Predicted effects of substitutions in an antibody Fv against a hemerythrin-like domain-containing protein

Target, hemerythrin-like domain-containing protein from Parcubacteria group: MSKAVAILMEEHQKILKVIQALLKQCDMVEKKGLVNLDFFAKAIDFIKNYADKFHHAKEEDILFVELNKDSAAMHCNPIQQMLYEHDLGRNCVKELEIGVKKNDPAKVLNGGRGYVNLLQQHIYKEDNILYPMADEALNNKAKNEILAKFEEVAKKYSETNKKYELFLNDL

Starting design, an antibody Fv of one VH and one VL chain: VH: EVQLLESGGGLVQPGGSLRLSCAASGFTLSKNNMAWVRQAPGKGLEWVSLLSDRGGAAYYADSVKGRFTISRDNSKNTLFLQMNRLRVEDTAVYFCVRNLMPVEDDEQLWGRGTLVTVSS VL: DIQMTQSPSTLSASVGDRVTMTCRASQTVNSWLAWYQQKPGKAPKLLIYQASSLESGIPSRFSGSGSGTEFTLTISSLQPDDVATYYCQQQYSLPTFGLGTKVEIK

Predicted starting complex, target first:
């Protein structure tokens, strides 16, 4: 397992922790009609910035770019499907955000549970299928270039990500 | 006033090219996912292409990948489908669709369609 | 590519009948399934999204159910205006449609 893939898989564990908390809060909305506005605002912020602008952007702009090169020995190309699932997730977050802003439990449930169900399966497919395929398809030069670019992104987001470590600790 | 209007369909020979346009009015096209869906005469619906509202990621059905290109011009609020190396089986009514991918409260919207006939 | 199989291909019923049609996916689509109505010469109209959510403006006699690979569209009391072809579409992966169920009145 390359160091670059290991970094992405560690980030997945943080995302999974947040979406588990999101699912529990969706259950509370359904059972009691209570929308915990503070939690949902923080969860949406995490999803939009950590899961999307930090994590998925590294996949879309760095990893998937390298995997689409002819030098990568990929039998099937799952990347179009993974990109589509990222966009579907973004749409779930938009509905969730609107539901929170309008205090609309139905939109909170539809967006929140939609996101949880999508991302759990998405992460499973990446961790167990795509990332192992990527490690086999990429040569060491490509892996080193990816890692260097991930480290540049990590530096860019270092202060922002401290906020999310605090959020994760409070879950 | 919210509508989609397709144009650019017509008769073309196999191997030819055609560019479809879809003019959006009453909403901002770039804030919505946009798609092309086609229907051959007497046949069912087939998704062709999707352009996401984020960064302009483009998706294609296997039957058209490498031949068709979806794009938009935000200054004209217009979606395009460039169709190259056309085949007889591309003959269909082509619909422009707002929000084929599930979204929040913005309603799904379909144009009236434009007919493309690929025949020698 | 997720294949969508609709049955029956054609359905004949009387006004007032309860009408049920099915859609089967070749692999799980969770609840990311839509139902469309299309009348001849018209664009399709979205009826149901996310398996069971009724689109705004659609009559309550339409309902959807199911998850995973098996889905059902039900018209509780068939009306003359419901004569159309009905398509399911999965939205979990790159979109695919079923071949349609044509509903006719006897």
């Amino acid at each position: 397992m390359s160091k670059a893939v290991a970094i992405l898989m560690e980030e997945h564990q943080k995302i999974l922790k947040v979406i588990q908390a999101l699912l529990k809060q969706c259950d509370m909305v359904e059972k009691k009609g209570l929308v915990n506005l503070d939690f949902f605002a923080k969860a949406i912020d995490f999803i939009k910035n950590y899961a999307d602008k930090f994590h998925h952007a590294k996949e879309e702009d760095i990893l998937f770019v390298e995997l689409n090169k002819d030098s990568a020995a990929m039998h099937c190309n799952p990347i179009q499907q993974m990109l589509y699932e990222h966009d579907l997730g973004r749409n779930c977050v938009k509905e969730l955000e609107i539901g929170v802003k309008k205090n609309d439990p139905a939109k909170v449930l539809n967006g929140g549970r939609g996101y949880v169900n999508l991302l759990q399966q998405h992460i499973y497919k990446e961790d167990n299928i795509l990332y192992p395929m990527a490690d086999e398809a990429l040569n060491n030069k490509a892996k080193n270039e990816i890692l260097a670019k991930f480290e540049e992104v990590a530096k860019k987001y270092s202060e922002t990500n401290k906020k999310y470590e605090l959020f994760l600790n409070d879950l | 006033e919210v509508q989609l209007l397709e144009s650019g369909g017509g008769l073309v020979q196999p191997g030819g090219s055609l560019r479809l346009s879809c003019a959006a009015s009453g909403f901002t096209l770039s804030k919505n996912n946009m798609a092309w869906v086609r229907q051959a005469p007497g046949k069912g619906l087939e998704w062709v292409s999707l352009l996401s509202d984020r960064g302009g990621a483009a998706y294609y059905a296997d039957s058209v990948k490498g031949r068709f290109t979806i794009s938009r011009d935000n200054s004209k609020n217009t979606l395009f489908l460039q169709m190259n190396r056309l085949r007889v089986e591309d003959t269909a009514v082509y619909f422009c669709v707002r929000n084929l991918m599930p979204v929040e409260d913005d309603e799904q919207l379909w144009g009236r369609g434009t007919l493309v006939t690929v025949s020698s | 590519d997720i294949q969508m199989t609709q049955s029956p291909s054609t359905l004949s019923a009387s006004v007032g009948d309860r009408v049920t049609m099915t859609c089967r996916a070749s692999q799980t689509v969770n609840s990311w399934l839509a139902w469309y109505q299309q009348k001849p010469g018209k664009a399709p109209k979205l009826l149901i999204y996310q398996a069971s959510s009724l689109e705004s403006g659609i009559p309550s006699r339409f309902s959807g159910s199911g998850s995973g690979t098996e889905f059902t569209l039900t018209i509780s009391s068939l009306q003359p205006d419901d004569v159309a072809t009905y398509y399911c579409q999965q939205q979990y992966s790159l979109p695919t449609f079923g071949l349609g169920t044509k509903v006719e009145i006897k």

All structures and all outcomes described here were computed; no binding was measured in any assay. Residues were numbered sequentially along each chain shown.

The site lay on helices of the target and was chemically mixed. Nonpolar and aromatic surface came from the target's Leu83, Tyr84, Leu88 and Leu118, acidic groups from its Glu60, Glu85, Asp87 and Glu95, and basic groups from its Arg90, Lys94, Lys102, Lys107 and Lys125. Polar residues such as the target's Gln80, Gln81, Asn110 and Gln121 lay among them. Both chains of the starting design contacted this surface. Each step below was compared with the template, meaning the best design up to that point, and the starting design was the first template.

Step 1 was a single substitution in CDR-L3, VL Leu94Phe. The leucine lay against the target's Gln80 and Tyr84, and its backbone hydrogen-bonded to the target's Gln81. The Leu94Phe variant's affinity probably sank far below the template's, so leucine was kept. Phe94 still covered Gln80, Gln81 and Tyr84 in the model, but the backbone hydrogen bond was gone. The larger ring may have fitted poorly, although the contacts alone do not account for so large a drop.

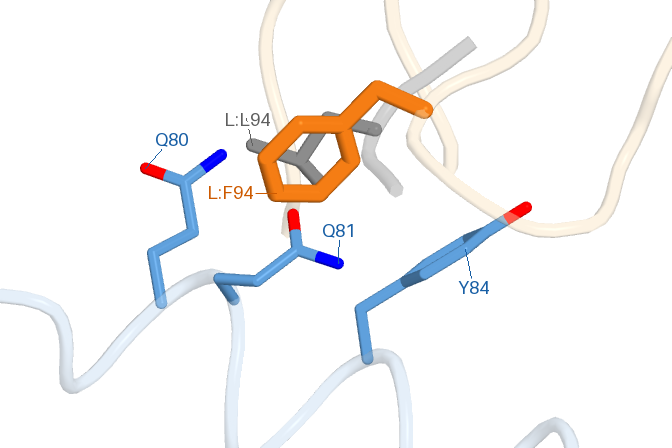
Close-up of VL Leu94Phe with the target's Gln80, Gln81 and Tyr84, the old side chain in gray, the new one in orange and the target's residues in blue. In every panel, a dashed line is a polar contact in that particular model; only those that persist from model to model count as bonds in the text.

Step 2 was VL Trp32Phe, in CDR-L1. The tryptophan rested against the target's Leu88 and Cys92. My guess, from the model, is that Trp32Phe strengthened binding, and it was carried into the template. Phe32 kept both contacts and added the target's Gly114 and Leu118. The smaller ring probably suited this nonpolar patch better while remaining aromatic.

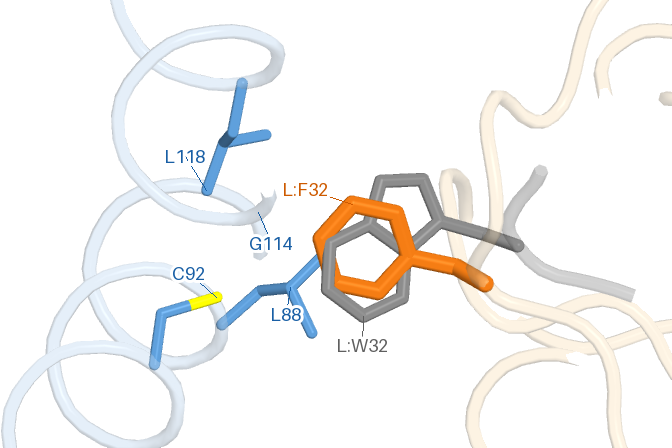
Close-up of VL Trp32Phe with the target's Leu88, Cys92, Gly114 and Leu118.

Step 3 combined three VH substitutions: Arg54Asn and Ala57Arg in CDR-H2, and Pro102Met in CDR-H3. Arg54 formed a salt bridge with the target's Glu60 but also sat close to the target's Arg90, a like charge. Ala57 and Pro102 made only marginal contact, with the target's Asp87 and Asn91 respectively. Arg54Asn, Ala57Arg and Pro102Met together: a better binder, by prediction, and all three entered the template. Arg57 took over the salt bridge to Glu60 and lay against the target's Leu83, Asn54 still touched Arg90, and Met102 had no steady contact. Moving the positive charge from position 54 to 57 may have kept the attraction to Glu60 with less repulsion from Arg90, but the three effects were not separated.

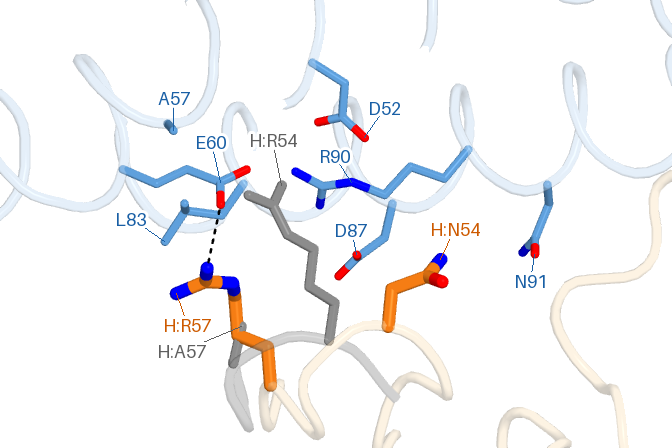
Close-up of VH Arg54Asn and Ala57Arg with target residues including Glu60, Leu83, Asp87 and Arg90.

Step 4 paired VH Arg57Asp with VH Tyr59Leu, both in CDR-H2. Arg57 held the salt bridge to the target's Glu60. Tyr59 covered the target's Gln80, Leu83 and Tyr84, and its side chain hydrogen-bonded to the backbone of Leu83 and Tyr84 and to Asp87. In the Arg57Asp, Tyr59Leu variant, the binder's hold on the target was predicted to be weaker, and the template stood. Leu59 kept the nonpolar contacts but none of the hydrogen bonds, while Asp57 sat near the target's Glu60 and Asp87. Repulsion between these like charges is a likely contributor, though the pair was not tested separately.

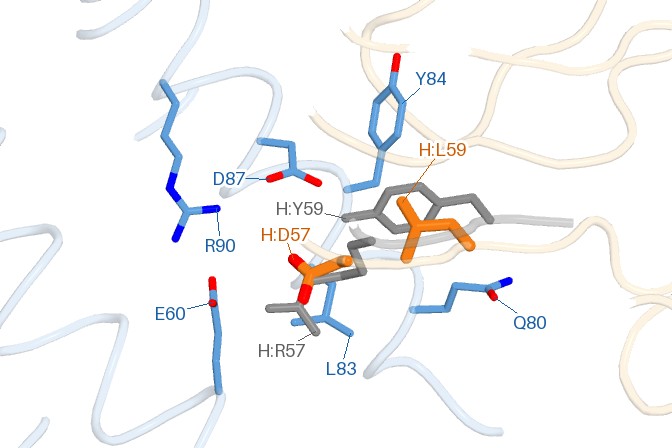
Close-up of VH Tyr59Leu and Arg57Asp with target residues including Glu60, Leu83, Tyr84 and Asp87.

Step 5 joined VH Ser52Asn in CDR-H2 with VL Tyr92Glu and VL Leu94Gln in CDR-L3. Ser52 hydrogen-bonded to the target's Asp87. Tyr92 lay against the target's Leu118 and hydrogen-bonded to Gln121, with a further backbone hydrogen bond to Gln81. Leu94 covered the target's Gln80 and Tyr84. Predicted affinity for the triple variant went down, and none of the three was kept. Asn52 retained its hydrogen bond, but Glu92 came close to the target's Glu85 and Gln94 made only loose contact. Like charge at 92 and lost nonpolar cover at 94 may both have counted.

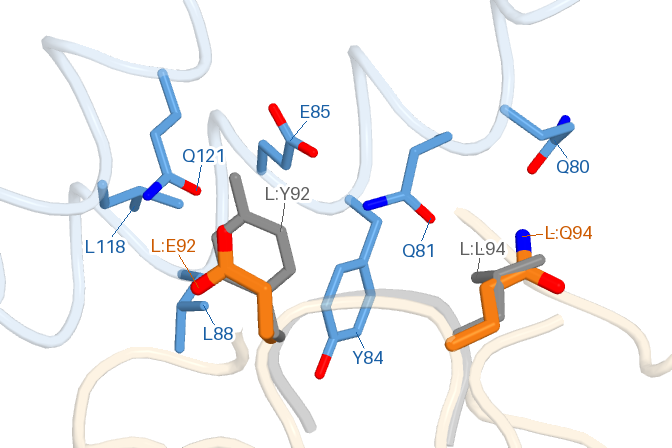
Close-up of VL Tyr92Glu and Leu94Gln with target residues including Gln80, Tyr84, Glu85, Leu118 and Gln121.

Step 6 comprised VH Arg57Tyr, VL Gln50Asp in CDR-L2 and VL Ser93Gly in CDR-L3. Arg57 bridged to the target's Glu60, Gln50 touched and hydrogen-bonded to the target's Asn110, and the backbone of Ser93 hydrogen-bonded to the target's Tyr84. Within the binder, these three changes were predicted to decrease its affinity for the target, and the template was unchanged. Tyr57 still hydrogen-bonded to Glu60, and Gly93 kept its backbone contact, but Asp50 lay near the target's Glu95. The loss of one favorable charge pair and the addition of a repulsive one could explain the result, without showing which mattered more.

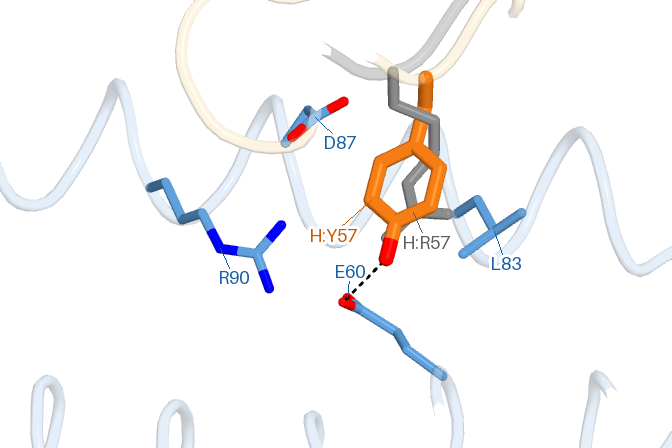
Close-up of VH Arg57Tyr with the target's Glu60, Leu83, Asp87 and Arg90.

Step 7 placed methionine at two positions, VH Tyr59Met and VL Tyr92Met. Tyr59 combined broad cover of the target's Gln80, Leu83 and Tyr84 with several hydrogen bonds, and Tyr92 contacted the target's Gln81, Leu118 and Gln121. The double variant's affinity probably stayed level with the template's, and the tyrosines remained. Met59 covered the same three residues without the hydrogen bonds, and Met92 lay against Leu118 and Gln121. Large, nonpolar side chains apparently made up for the lost polar contacts.

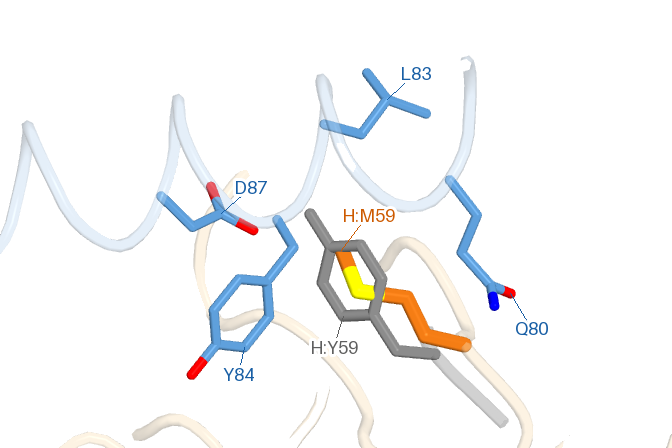
Close-up of VH Tyr59Met with the target's Gln80, Leu83, Tyr84 and Asp87.

Step 8 coupled VH Ser52Ile with VL Tyr92Arg. Ser52 hydrogen-bonded to the target's Asp87, and Tyr92 made the contacts already described. My guess, again from the model, is that the pair strengthened binding, and both substitutions joined the template. Ile52 stayed against Asp87 without the hydrogen bond. Arg92 formed a salt bridge with the target's Glu85 and kept its contacts with Leu118 and Gln121, despite lying near the target's Lys125. The new charge pair with Glu85 is the plainest candidate for the gain, but Ser52Ile was not tested apart from it.

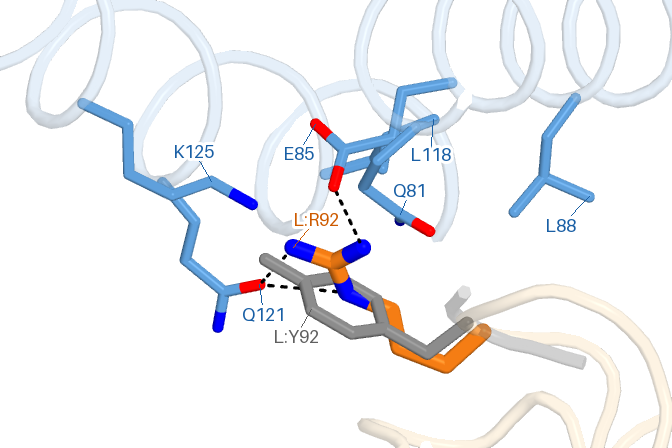
Close-up of VL Tyr92Arg with target residues including Glu85, Leu118, Gln121 and Lys125.

Step 9 changed VH Tyr59 to glutamate and VL Arg92 to serine. Tyr59 retained its broad contacts with the target, and Arg92 held the salt bridge to the target's Glu85. Tyr59Glu with Arg92Ser: a much worse binder, by prediction, so neither was adopted. The modelled binder shifted on the target, leaving Glu59 only near the target's Asn77. Salt bridges from VH Asp53 to the target's Lys94 and from VH Arg57 to Glu60 were also lost. A charged glutamate is probably a poor substitute for an aromatic ring over Leu83 and Tyr84, though the loss of Arg92 may have added to the drop.

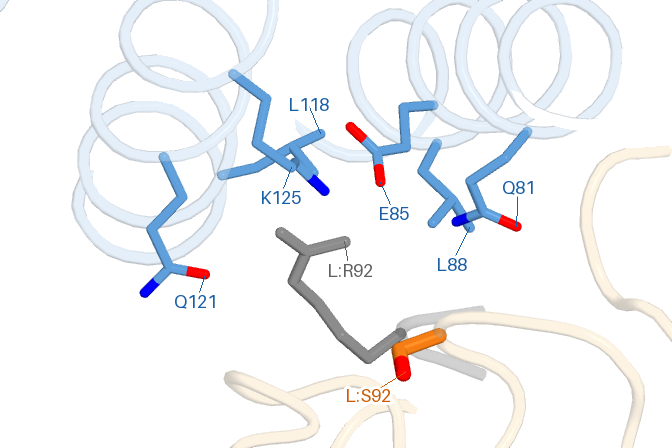
Close-up of VL Arg92Ser with target residues including Gln81, Glu85, Leu118 and Gln121.

Step 10 was VL Gln91Glu, in CDR-L3, where the glutamine's backbone hydrogen-bonded to the target's Tyr84. In the Gln91Glu variant, the binder's hold on the target was predicted to be about the same, and glutamine was retained. Glu91 made the same backbone contact, which does not depend directly on the side chain.

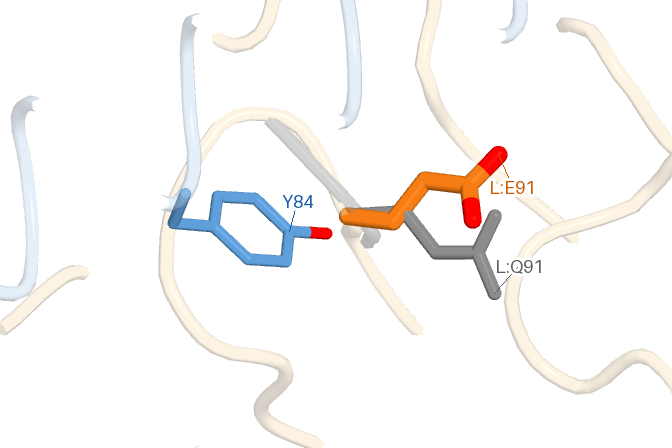
Close-up of VL Gln91Glu with the target's Tyr84.

Step 11 was VH Asp105Gly, in CDR-H3. Asp105 touched the target's Ile98 and formed a salt bridge with its Lys102. Predicted affinity for the Asp105Gly variant stayed about the same, and aspartate was kept. Gly105 was left with slight contact to Ile98, so the salt bridge appears to have contributed little.

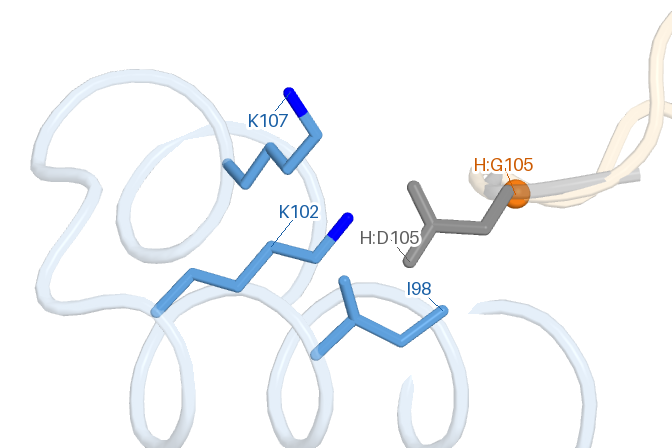
Close-up of VH Asp105Gly with the target's Ile98, Lys102 and Lys107.

Step 12 paired VH Arg57Tyr with VL Ser93Arg. In this template Arg57 bridged to both Glu60 and Asp87 of the target, and Ser93 hydrogen-bonded to the target's Gln81 through its side chain and to Tyr84 through its backbone. Within the binder, the two changes were predicted to decrease its affinity for the target greatly, and the template stood. The model gave no reliable placement, so new contacts could not be read. Loss of the positive charge facing two acidic residues is one plausible cause, but Ser93Arg may also have contributed.

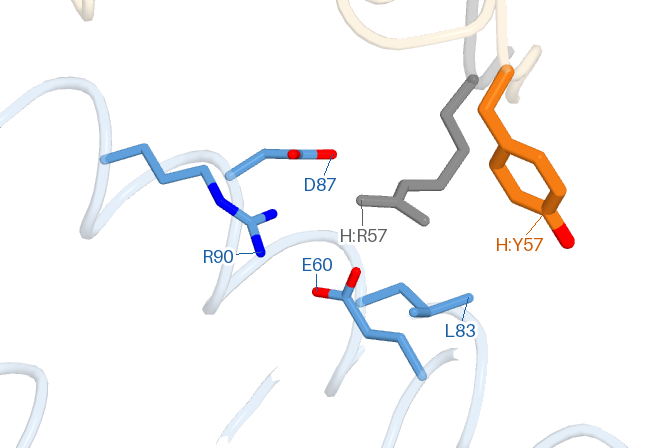
Close-up of VH Arg57Tyr, the variant laid onto the earlier design's pose, with the target's Glu60, Leu83, Asp87 and Arg90.

Step 13 was VH Tyr59Ser alone, replacing the tyrosine that covered the target's Gln80, Leu83 and Tyr84 and hydrogen-bonded nearby. The Tyr59Ser variant's affinity probably sank far below the template's, and tyrosine stayed. Again no dependable pose emerged. Serine is likely too small to cover that surface.

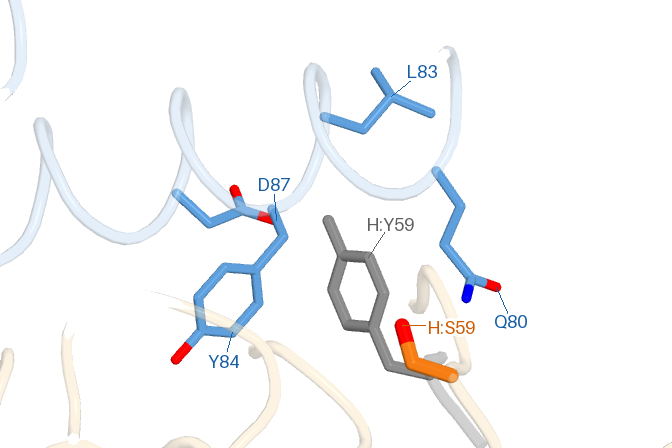
Close-up of VH Tyr59Ser, the variant laid onto the earlier design's pose, with the target's Gln80, Leu83, Tyr84 and Asp87.

Step 14 combined VH Arg57Tyr with VL Tyr49Ile and VL Ser53Ala. Arg57 held its two salt bridges, Tyr49 was only marginally in contact with the target's Glu95 and Asn110, and Ser53 hydrogen-bonded to Asn110. My guess, based on the prediction, is that the trio weakened binding severely, and none was kept. The binder's placement was too uncertain to interpret. Removal of the arginine's charge may have contributed, but the step did not isolate it.

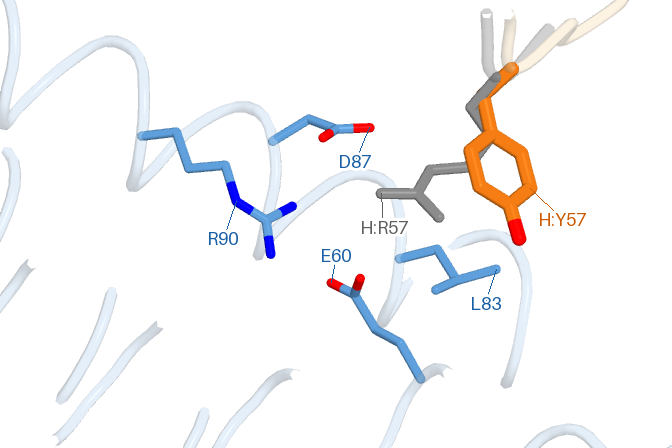
Close-up of VH Arg57Tyr, the variant laid onto the earlier design's pose, with the target's Glu60, Leu83, Asp87 and Arg90.

The best design overall was therefore the template set at step 8. It carried VH Ser52Ile, Arg54Asn, Ala57Arg and Pro102Met with VL Trp32Phe and Tyr92Arg, and its predicted affinity was far above that of the starting design.

Best design: VH: EVQLLESGGGLVQPGGSLRLSCAASGFTLSKNNMAWVRQAPGKGLEWVSLLIDNGGRAYYADSVKGRFTISRDNSKNTLFLQMNRLRVEDTAVYFCVRNLMMVEDDEQLWGRGTLVTVSS VL: DIQMTQSPSTLSASVGDRVTMTCRASQTVNSFLAWYQQKPGKAPKLLIYQASSLESGIPSRFSGSGSGTEFTLTISSLQPDDVATYYCQQQRSLPTFGLGTKVEIK

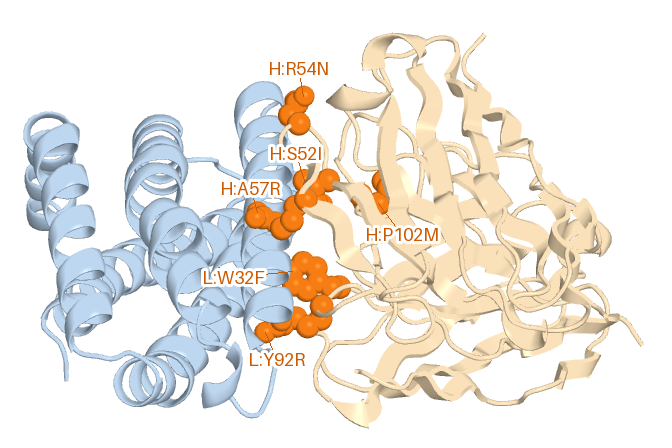
The whole final complex, with the target in pale blue, the binder in pale orange and the side chains that differ from the start as orange spheres.

Taken together, the predictions favor a binder that covers the target's nonpolar patches and matches its charges. VH position 59 calls for a large side chain over Leu83 and Tyr84: serine alone was costly, whereas methionine held level in a paired change. VL position 32 favors phenylalanine over tryptophan against Leu88 and Leu118, and VL position 94 favors leucine over phenylalanine beside Gln80 and Tyr84. Arginine is favored at VH 57, facing Glu60 and Asp87, and at VL 92, facing Glu85, although neither was tested alone. Acidic side chains are best avoided at both positions, and probably at VL 50 near Glu95, with the same caveat. VL 91 and VH 105 tolerated the single changes tried and appear to offer more freedom. The separate contributions of VH 52, 54 and 102 remain unresolved.